Student: What is the starting design, and how does it sit on its target?

The target is a cystatin-B-like protein from Catostomidae: MDQQQNGGWSVVESATPEVQNICNKVKTQVEAFIPEVAFDHFTAVSFAHQTGKRMNFVIKVDVETSVSVHVMVSAALPGYPEDLKVLRIQYPKSSSDPLQPF

The binder is a nanobody: QVQLVESGGGLVQAGGSLRLSCAASESTFSLYVMGWFRQAPGPEREFVATILPDGSRSYYRNSVKGRFTISRDNAKNTVYLQMNNMKPEDTAVYYCAARRAGAVIEPGYLYYWGQGTQVTVSS

Predicted structure:
């Protein structure tokens, strides 16, 4: 893993089952930012992470054909999975929009 | 800055219909998610309907699905709410709302609001 310490963001990678699990756990928080939607699909596509005092993730999530949401999640370091907090989102995004930290 | 002006509110009997319009003073109107929210006395504003910038998808509060239709005309910078089979529970001030697609959204943040138009449904 080629993470940069102390605030660097990793390169963008394809989503993993662990990243999909993070998305599943925070789906309701994401929907609360946009009270008009309940997403039928919530599939992680790609992500990047940043390790510091907390572990942060930026995740590209496909929610409809050609439509995605980009999600910034803050987590405690490994061992505290219930402390996942969505800080902010970008929606709607095109599925072709590049994922960048925000 | 986006200025939004609602029109079409008024008094209607239960079972009746009204059509609301919201004109925007924004040259990039087609880049905005548009919507309607409403506020009855006491409660906070509640979501009614939204429509994506290209009009391809619309979303509705469950209690209005099948009765209300949101639409937009990007050539006229206008969003509409057609309200059919109205009920006394629909009585509220209706607000047009706009947010730019792709913008960063933080908790409790929705960008622009109109002044509101009163809708009253009598039994």
């Amino acid at each position: 893993m080629d993470q940069q310490q102390n605030g660097g963001w990793s390169v963008v990678e394809s989503a993993t089952p662990e990243v999909q699990n993070i998305c599943n756990k925070v789906k309701t928080q994401v929907e609360a930012f946009i009270p008009e939607v309940a997403f039928d699909h919530f599939t992680a596509v790609s992500f990047a992470h940043q390790t510091g005092k907390r572990m942060n993730f930026v995740i590209k999530v496909d929610v409809e054909t050609s439509v995605s949401v980009h999600v910034m999640v803050s987590a405690a370091l490994p061992g505290y999975p219930e402390d996942l907090k969505v800080l902010r989102i970008q929606y709607p995004k095109s599925s072709s929009d590049p994922l960048q930290p925000f | 800055q986006v200025q939004l002006v609602e029109s079409g509110g008024g008094l209607v009997q239960a079972g009746g219909s009204l059509r609301l319009s919201c004109a925007a003073s924004e040259s990039t109107f087609s880049l905005y998610v548009m919507g309607w929210f409403r506020q009855a006395p006491g409660p906070e504003r509640e979501f009614v309907a939204t429509i994506l910038p290209d009009g391809s998808r619309s979303y509705y509060r469950n209690s209005v699905k099948g009765r209300f239709t949101i639409s937009r005309d990007n050539a006229k910078n206008t969003v509409y709410l057609q309200m059919n089979n109205m009920k006394p529970e629909d009585t509220a001030v209706y607000y047009c709302a706009a947010r730019r697609a792709g913008a960063v959204i933080e908790p409790g943040y929705l960008y622009y609001w109109g002044q509101g138009t009163q809708v009253t449904v009598s039994s």

Tutor: Its CDR3 lies along a target strand. I105 pairs backbones with target I89, G102 does so with target P92, and V104 rests on target R88, Q90 and F102. In CDR2, R57 and Y59 engage target E64. Numbering runs sequentially along each chain, without an antibody scheme. Every structure and effect on binding here comes from computation, not experiment.

Student: One mutant combines T50R, E106Q and Y111P. T50 lies against target E36, E106 grazes target F33, L87 and R88, and Y111 has no lasting contact. What happens?

Tutor: Computed binding goes up sharply, and this becomes the baseline, the best design so far. R50 hydrogen-bonds to the backbone of target P35, Q106 settles against target R88, and P111 stays clear. Framework F47 adds contact with target P35, and R61 gains a salt bridge to target E36. Added positive charge may suit that acidic loop, though no substitution is isolated.

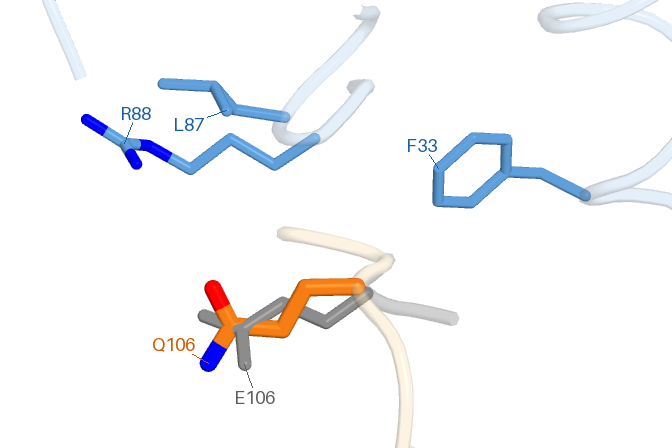
E106Q beside target F33, L87 and R88, with the old side chain gray, the new one orange and target residues blue. These views use one predicted model apiece and draw its polar contacts as dashes; the discussion ignores those that don't recur across predictions.

Student: What about L52F with A101S? Both old side chains lean on target P92.

Tutor: Predicted affinity is higher, so both join the baseline. F52 reaches target V67 and Y91 as well as P92, while S101 hydrogen-bonds to that proline's backbone. The larger ring plausibly covers this hydrophobic patch better, but either change could contribute.

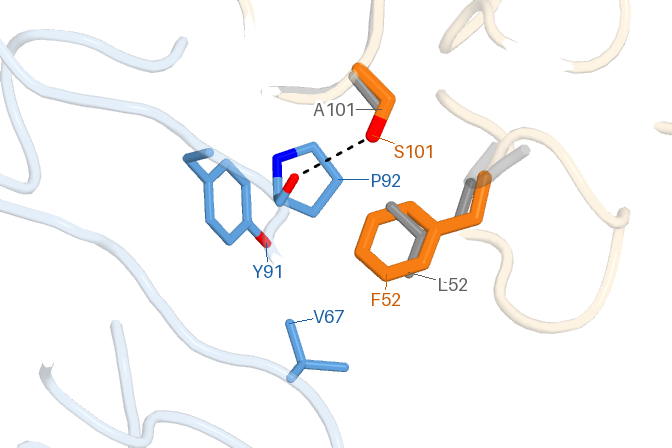
L52F and A101S with target V67, Y91 and P92.

Student: And V33S, G102S and V104Y? V33 touches target P92, G102 bonds through its backbone to target Q90 and P92, and V104 sits on target R88, Q90 and F102.

Tutor: The modelled interaction gets much weaker. Y104 keeps the same neighbors, but S33 hardly reaches the proline and S102 loses both bonds. The R50 backbone bond and R61 salt bridge also go. The loop may need glycine's flexibility at 102, and serine offers less hydrophobic surface than valine at 33.

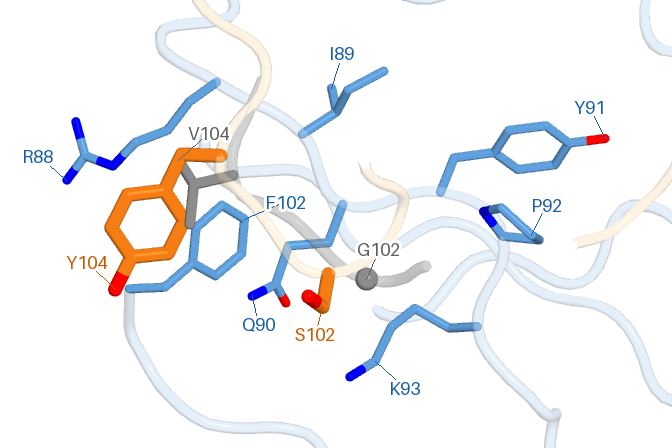
V104Y and G102S along target R88 through K93 and target F102.

Student: Suppose R50T and F52L come with A103G. R50 bonds to target P35, F52 covers target V67, Y91 and P92, and A103 brushes target I89 through Y91.

Tutor: Computed binding goes down steeply. T50 only skims target E36, L52 only skims target P92, and G103 remains marginal. The R61 salt bridge disappears too. This fits the longer side chains at 50 and 52 being useful, although A103G clouds the comparison.

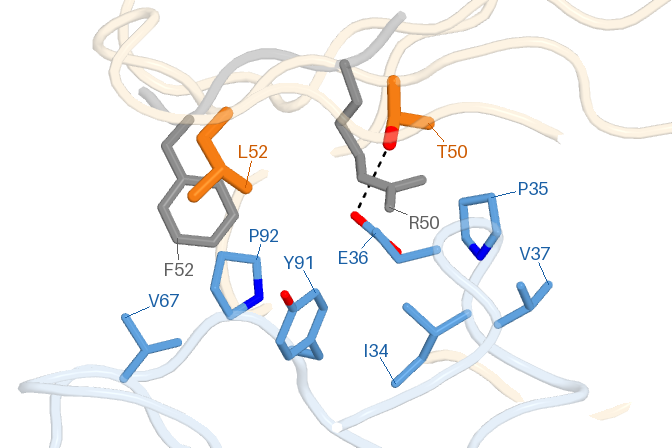
R50T and F52L near target I34 through V37, V67, Y91 and P92.

Student: How do F52Y and G102N fare? They replace the ring on that hydrophobic patch and the glycine bonded to target Q90 and P92.

Tutor: The predicted effect is strongly negative. Y52 hydrogen-bonds to target E64 and Y91, and N102 keeps the P92 bond while adding one to target K93. However, the Q90 bond goes, and R50 leaves target P35 for E64. The new polar contacts seem to come at the expense of the existing arrangement.

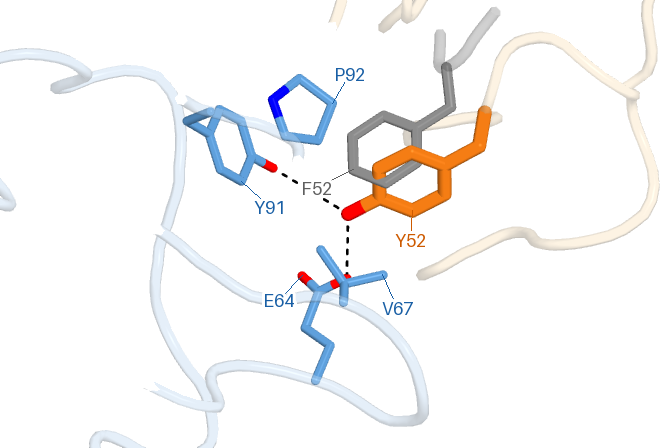
F52Y among target E64, V67, Y91 and P92.

Student: Take Y59F, S101A and G102F. Y59 hydrogen-bonds to target E64, S101 to the backbone of target P92, and G102 to target Q90 and P92.

Tutor: This is expected to be a far weaker binder. No reliable pose emerges, so new contacts are unknown. Two bonding hydroxyls are removed, and a ring at 102 may crowd the close backbone approach.

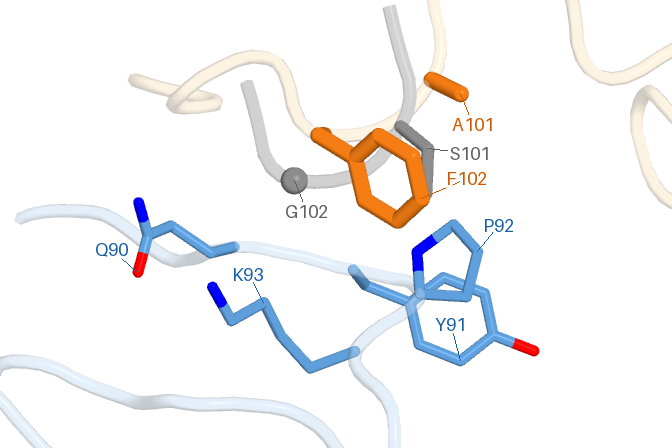
G102F and S101A beside target Q90 through K93.

Student: What of P53A and R99S? P53 has no persistent target contact, while R99 hydrogen-bonds to the backbone of target Y91.

Tutor: The modelled interaction gets stronger, and both substitutions enter the baseline. Neither new residue touches the target steadily, and the bonds from S101 to target P92 and from G102 to target Q90 vanish. The contacts don't explain the gain.

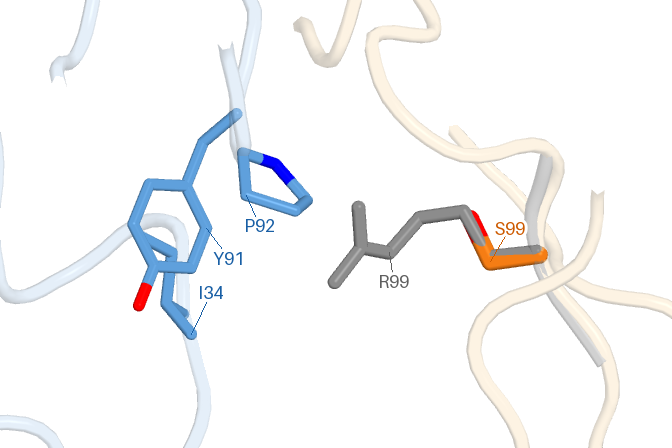
R99S near target I34, Y91 and P92.

Student: How about R50G with Y59D? R50 holds the backbone of target P35, and Y59 both bonds to and lies against target E64.

Tutor: Predicted affinity is much lower, and the binder has no dependable placement. Glycine cannot supply arginine's reach, and aspartate would put a negative charge beside the target's glutamate. Either could be responsible.

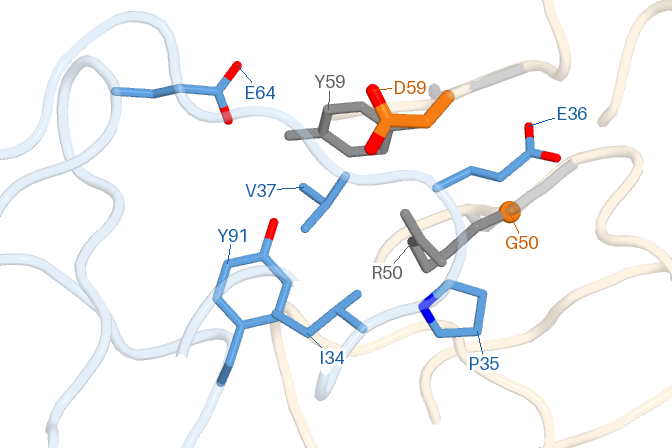
Y59D and R50G laid onto the earlier design's pose, with target I34 through V37, E64 and Y91.

Student: And R50M with I105A? Besides R50's bond to target P35, that involves I105, which nestles against target F33 and I89 and pairs backbones with the latter.

Tutor: Computed binding goes down a long way, with no trustworthy pose. Methionine is long but cannot donate arginine's hydrogen bond. Alanine could still pair backbones, but would probably leave much of that hydrophobic surface uncovered.

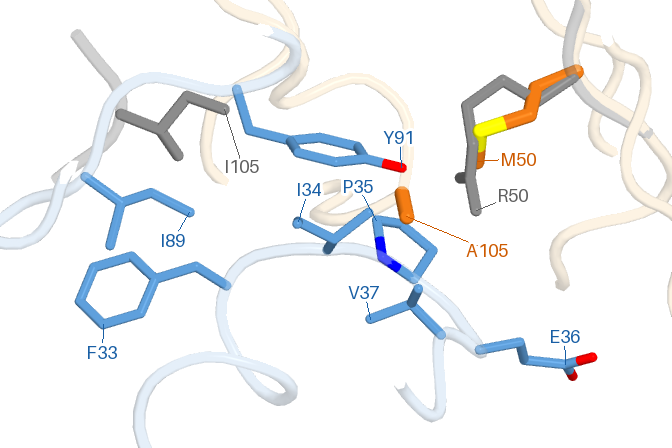
I105A and R50M laid onto the earlier design's pose, with target F33 through V37, I89 and Y91.

Student: What do F52I and G102V do? F52 spans target V67, Y91 and P92, and G102 retains its backbone bond to that proline.

Tutor: Their predicted effect is heavily negative, and the pose is uncertain. Isoleucine lacks the ring's broad face, while branched valine may restrict a backbone shape that glycine adopts easily.

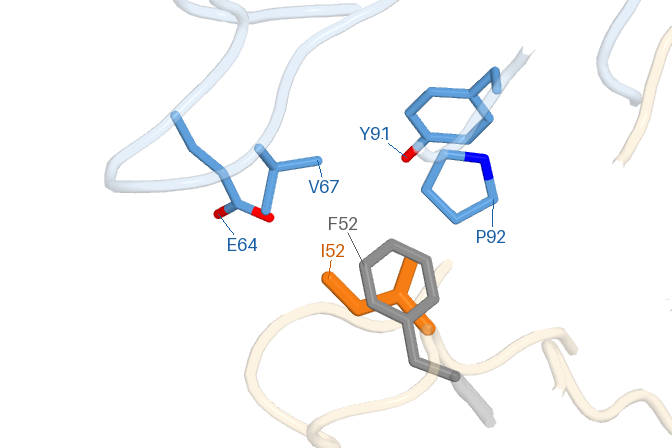
F52I near target E64, V67, Y91 and P92.

Student: Consider Y59Q and V104T. Y59 engages target E64, and V104 contacts target R88, Q90 and F102.

Tutor: Predicted affinity is about the same, so the baseline stays. Q59 hydrogen-bonds to target Y91 instead. T104, shaped much like valine, still meets target R88 and F102 and bonds to Q90. Meanwhile F52 loses target Y91, and R57 loses target V67. Gains and losses may roughly cancel.

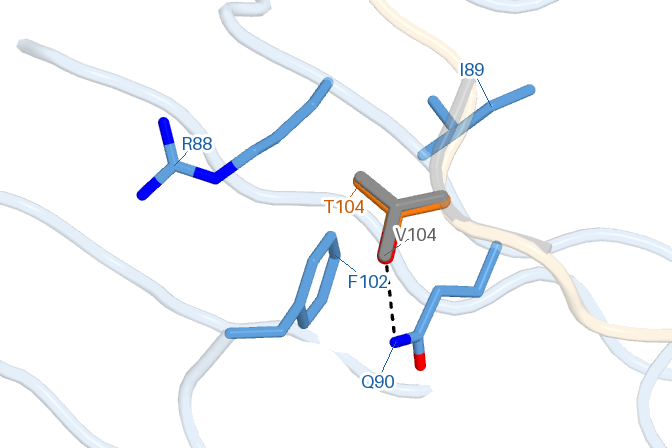
V104T with target R88, I89, Q90 and F102.

Student: What follows from V33L, R57L and A103D? V33 rests on target P92, and A103 grazes the target strand. R57 forms a salt bridge with target E64, bonds to the backbone of target T65 and touches target V67.

Tutor: The modelled interaction gets far weaker. L57 merely brushes target V67, L33 has little contact with target P92, and D103 stays peripheral. G102 also loses its backbone bond. Removing arginine's charge and hydrogen bonding is a likely cost, though the other substitutions may share the blame.

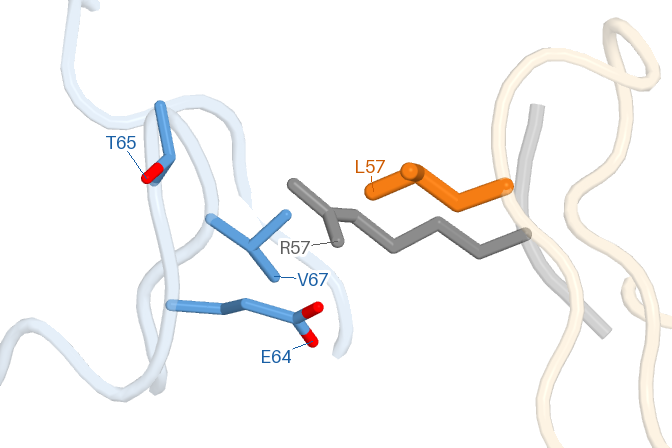
R57L beside target E64, T65 and V67.

Student: And V33Y with Q106F, where V33 meets target P92 and Q106 meets target R88?

Tutor: The mutant is expected to be a much weaker binder, without a convincing pose. One or both rings may be too bulky. Since serine and leucine at 33 also appear in poorer mutants, valine's particular shape may matter.

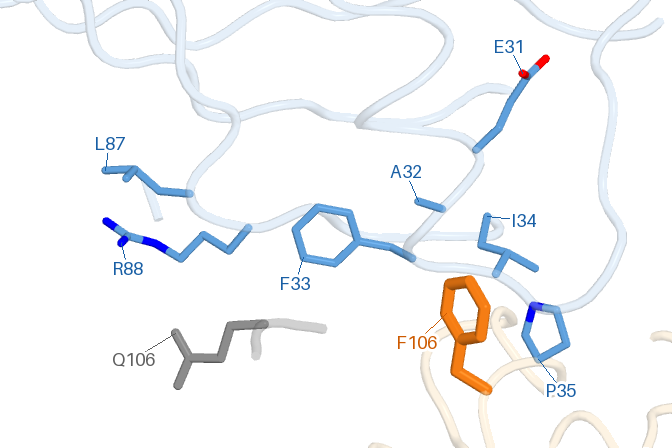
Q106F laid onto the earlier design's pose, with target E31 through P35, L87 and R88.

Student: How does Y59A pair with G102D? The old residues hydrogen-bond to target E64 and P92, respectively.

Tutor: Computed binding goes down greatly, and no pose is assured. Alanine cannot make the side-chain bonds that tyrosine or glutamine makes at 59, and aspartate adds bulk and charge where the backbones meet.

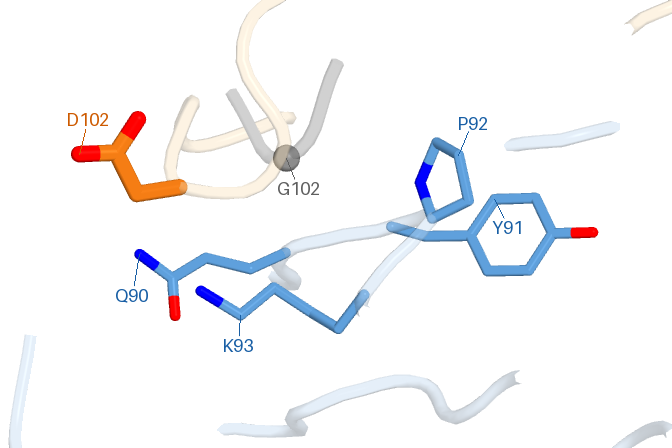
G102D beside target Q90 through K93.

Student: What about S101F and V104L? S101 only brushes target P92, while V104 lies on target R88, Q90 and F102.

Tutor: Predicted affinity is far lower, and the placement is unresolved. Both side chains grow, possibly pushing CDR3 off the strand. At 104, that would fit threonine being tolerated while tyrosine and leucine occur in poorer mutants.

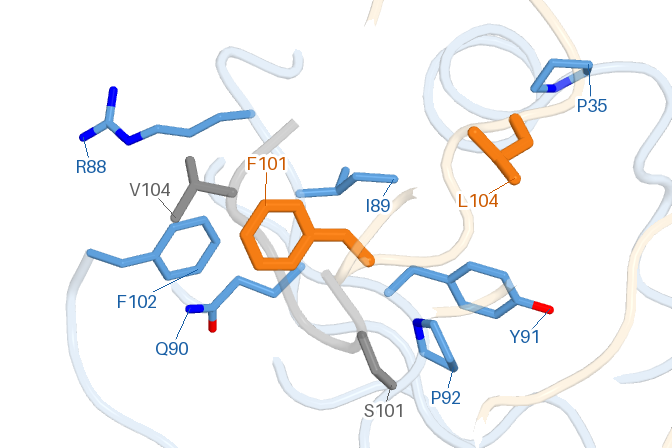
S101F and V104L laid onto the earlier design's pose, with target P35, R88 through P92 and F102.

Student: And F52R with G102L? F52 covers target V67, Y91 and P92, and G102 pairs backbones with the proline.

Tutor: The predicted effect is sharply negative, with no credible pose. Arginine would bring charge onto a largely hydrophobic patch, and leucine may obstruct the backbone pairing.

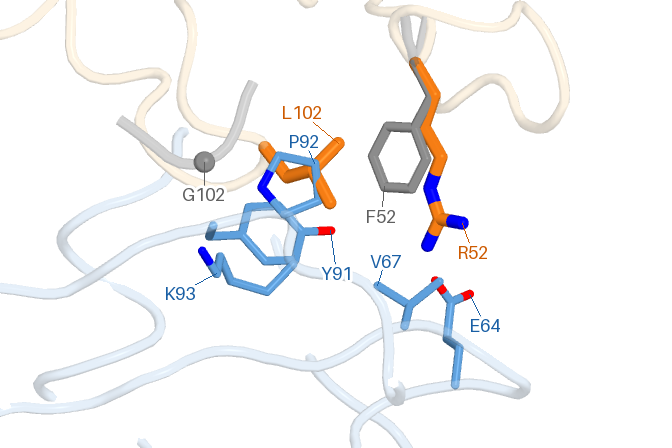
F52R and G102L near target E64, V67 and Y91 through K93.

Student: Which design comes out best overall?

Tutor: The baseline carrying T50R, L52F, P53A, R99S, A101S, E106Q and Y111P. It is expected to be a much stronger binder than the start, and its modelled pose is confident.

Its sequence is: QVQLVESGGGLVQAGGSLRLSCAASESTFSLYVMGWFRQAPGPEREFVARIFADGSRSYYRNSVKGRFTISRDNAKNTVYLQMNNMKPEDTAVYYCAASRSGAVIQPGYLPYWGQGTQVTVSS

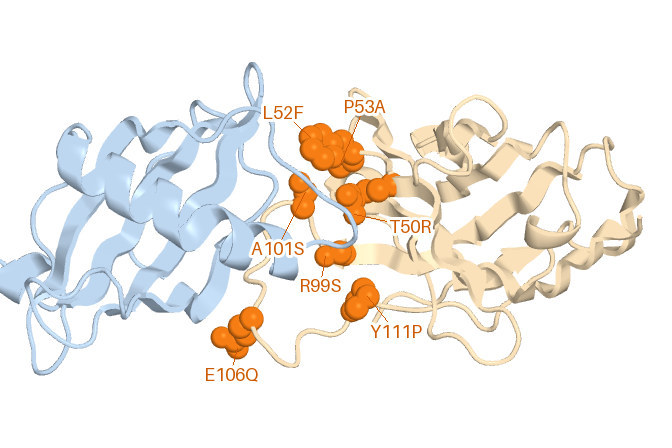
The whole final complex, with the target pale blue, the binder pale orange and side chains that differ from the start as orange spheres.

Student: So what does this target want from a binder?

Tutor: The predictions favor a CDR3 lying close along the target strand: glycine at 102 bonding to target P92, a compact valine or threonine at 104, and isoleucine at 105 covering target F33 and I89. Q106 and P107 add contact with target R88 and F33, respectively. The patch around target P92 suits phenylalanine at 52 and valine at 33.

They also favor arginine at 50 for the backbone of target P35, arginines at 57 and 61 for target E64 and E36, and a long hydrogen-bonding side chain at 59. Framework F37 and F47 rest against target P35.

They disfavor bulk at 101 and 104, negative charge near target E64, and above all replacing G102, since every mutant that does so has much lower predicted affinity. Because substitutions always come in groups, each single-position preference remains an inference.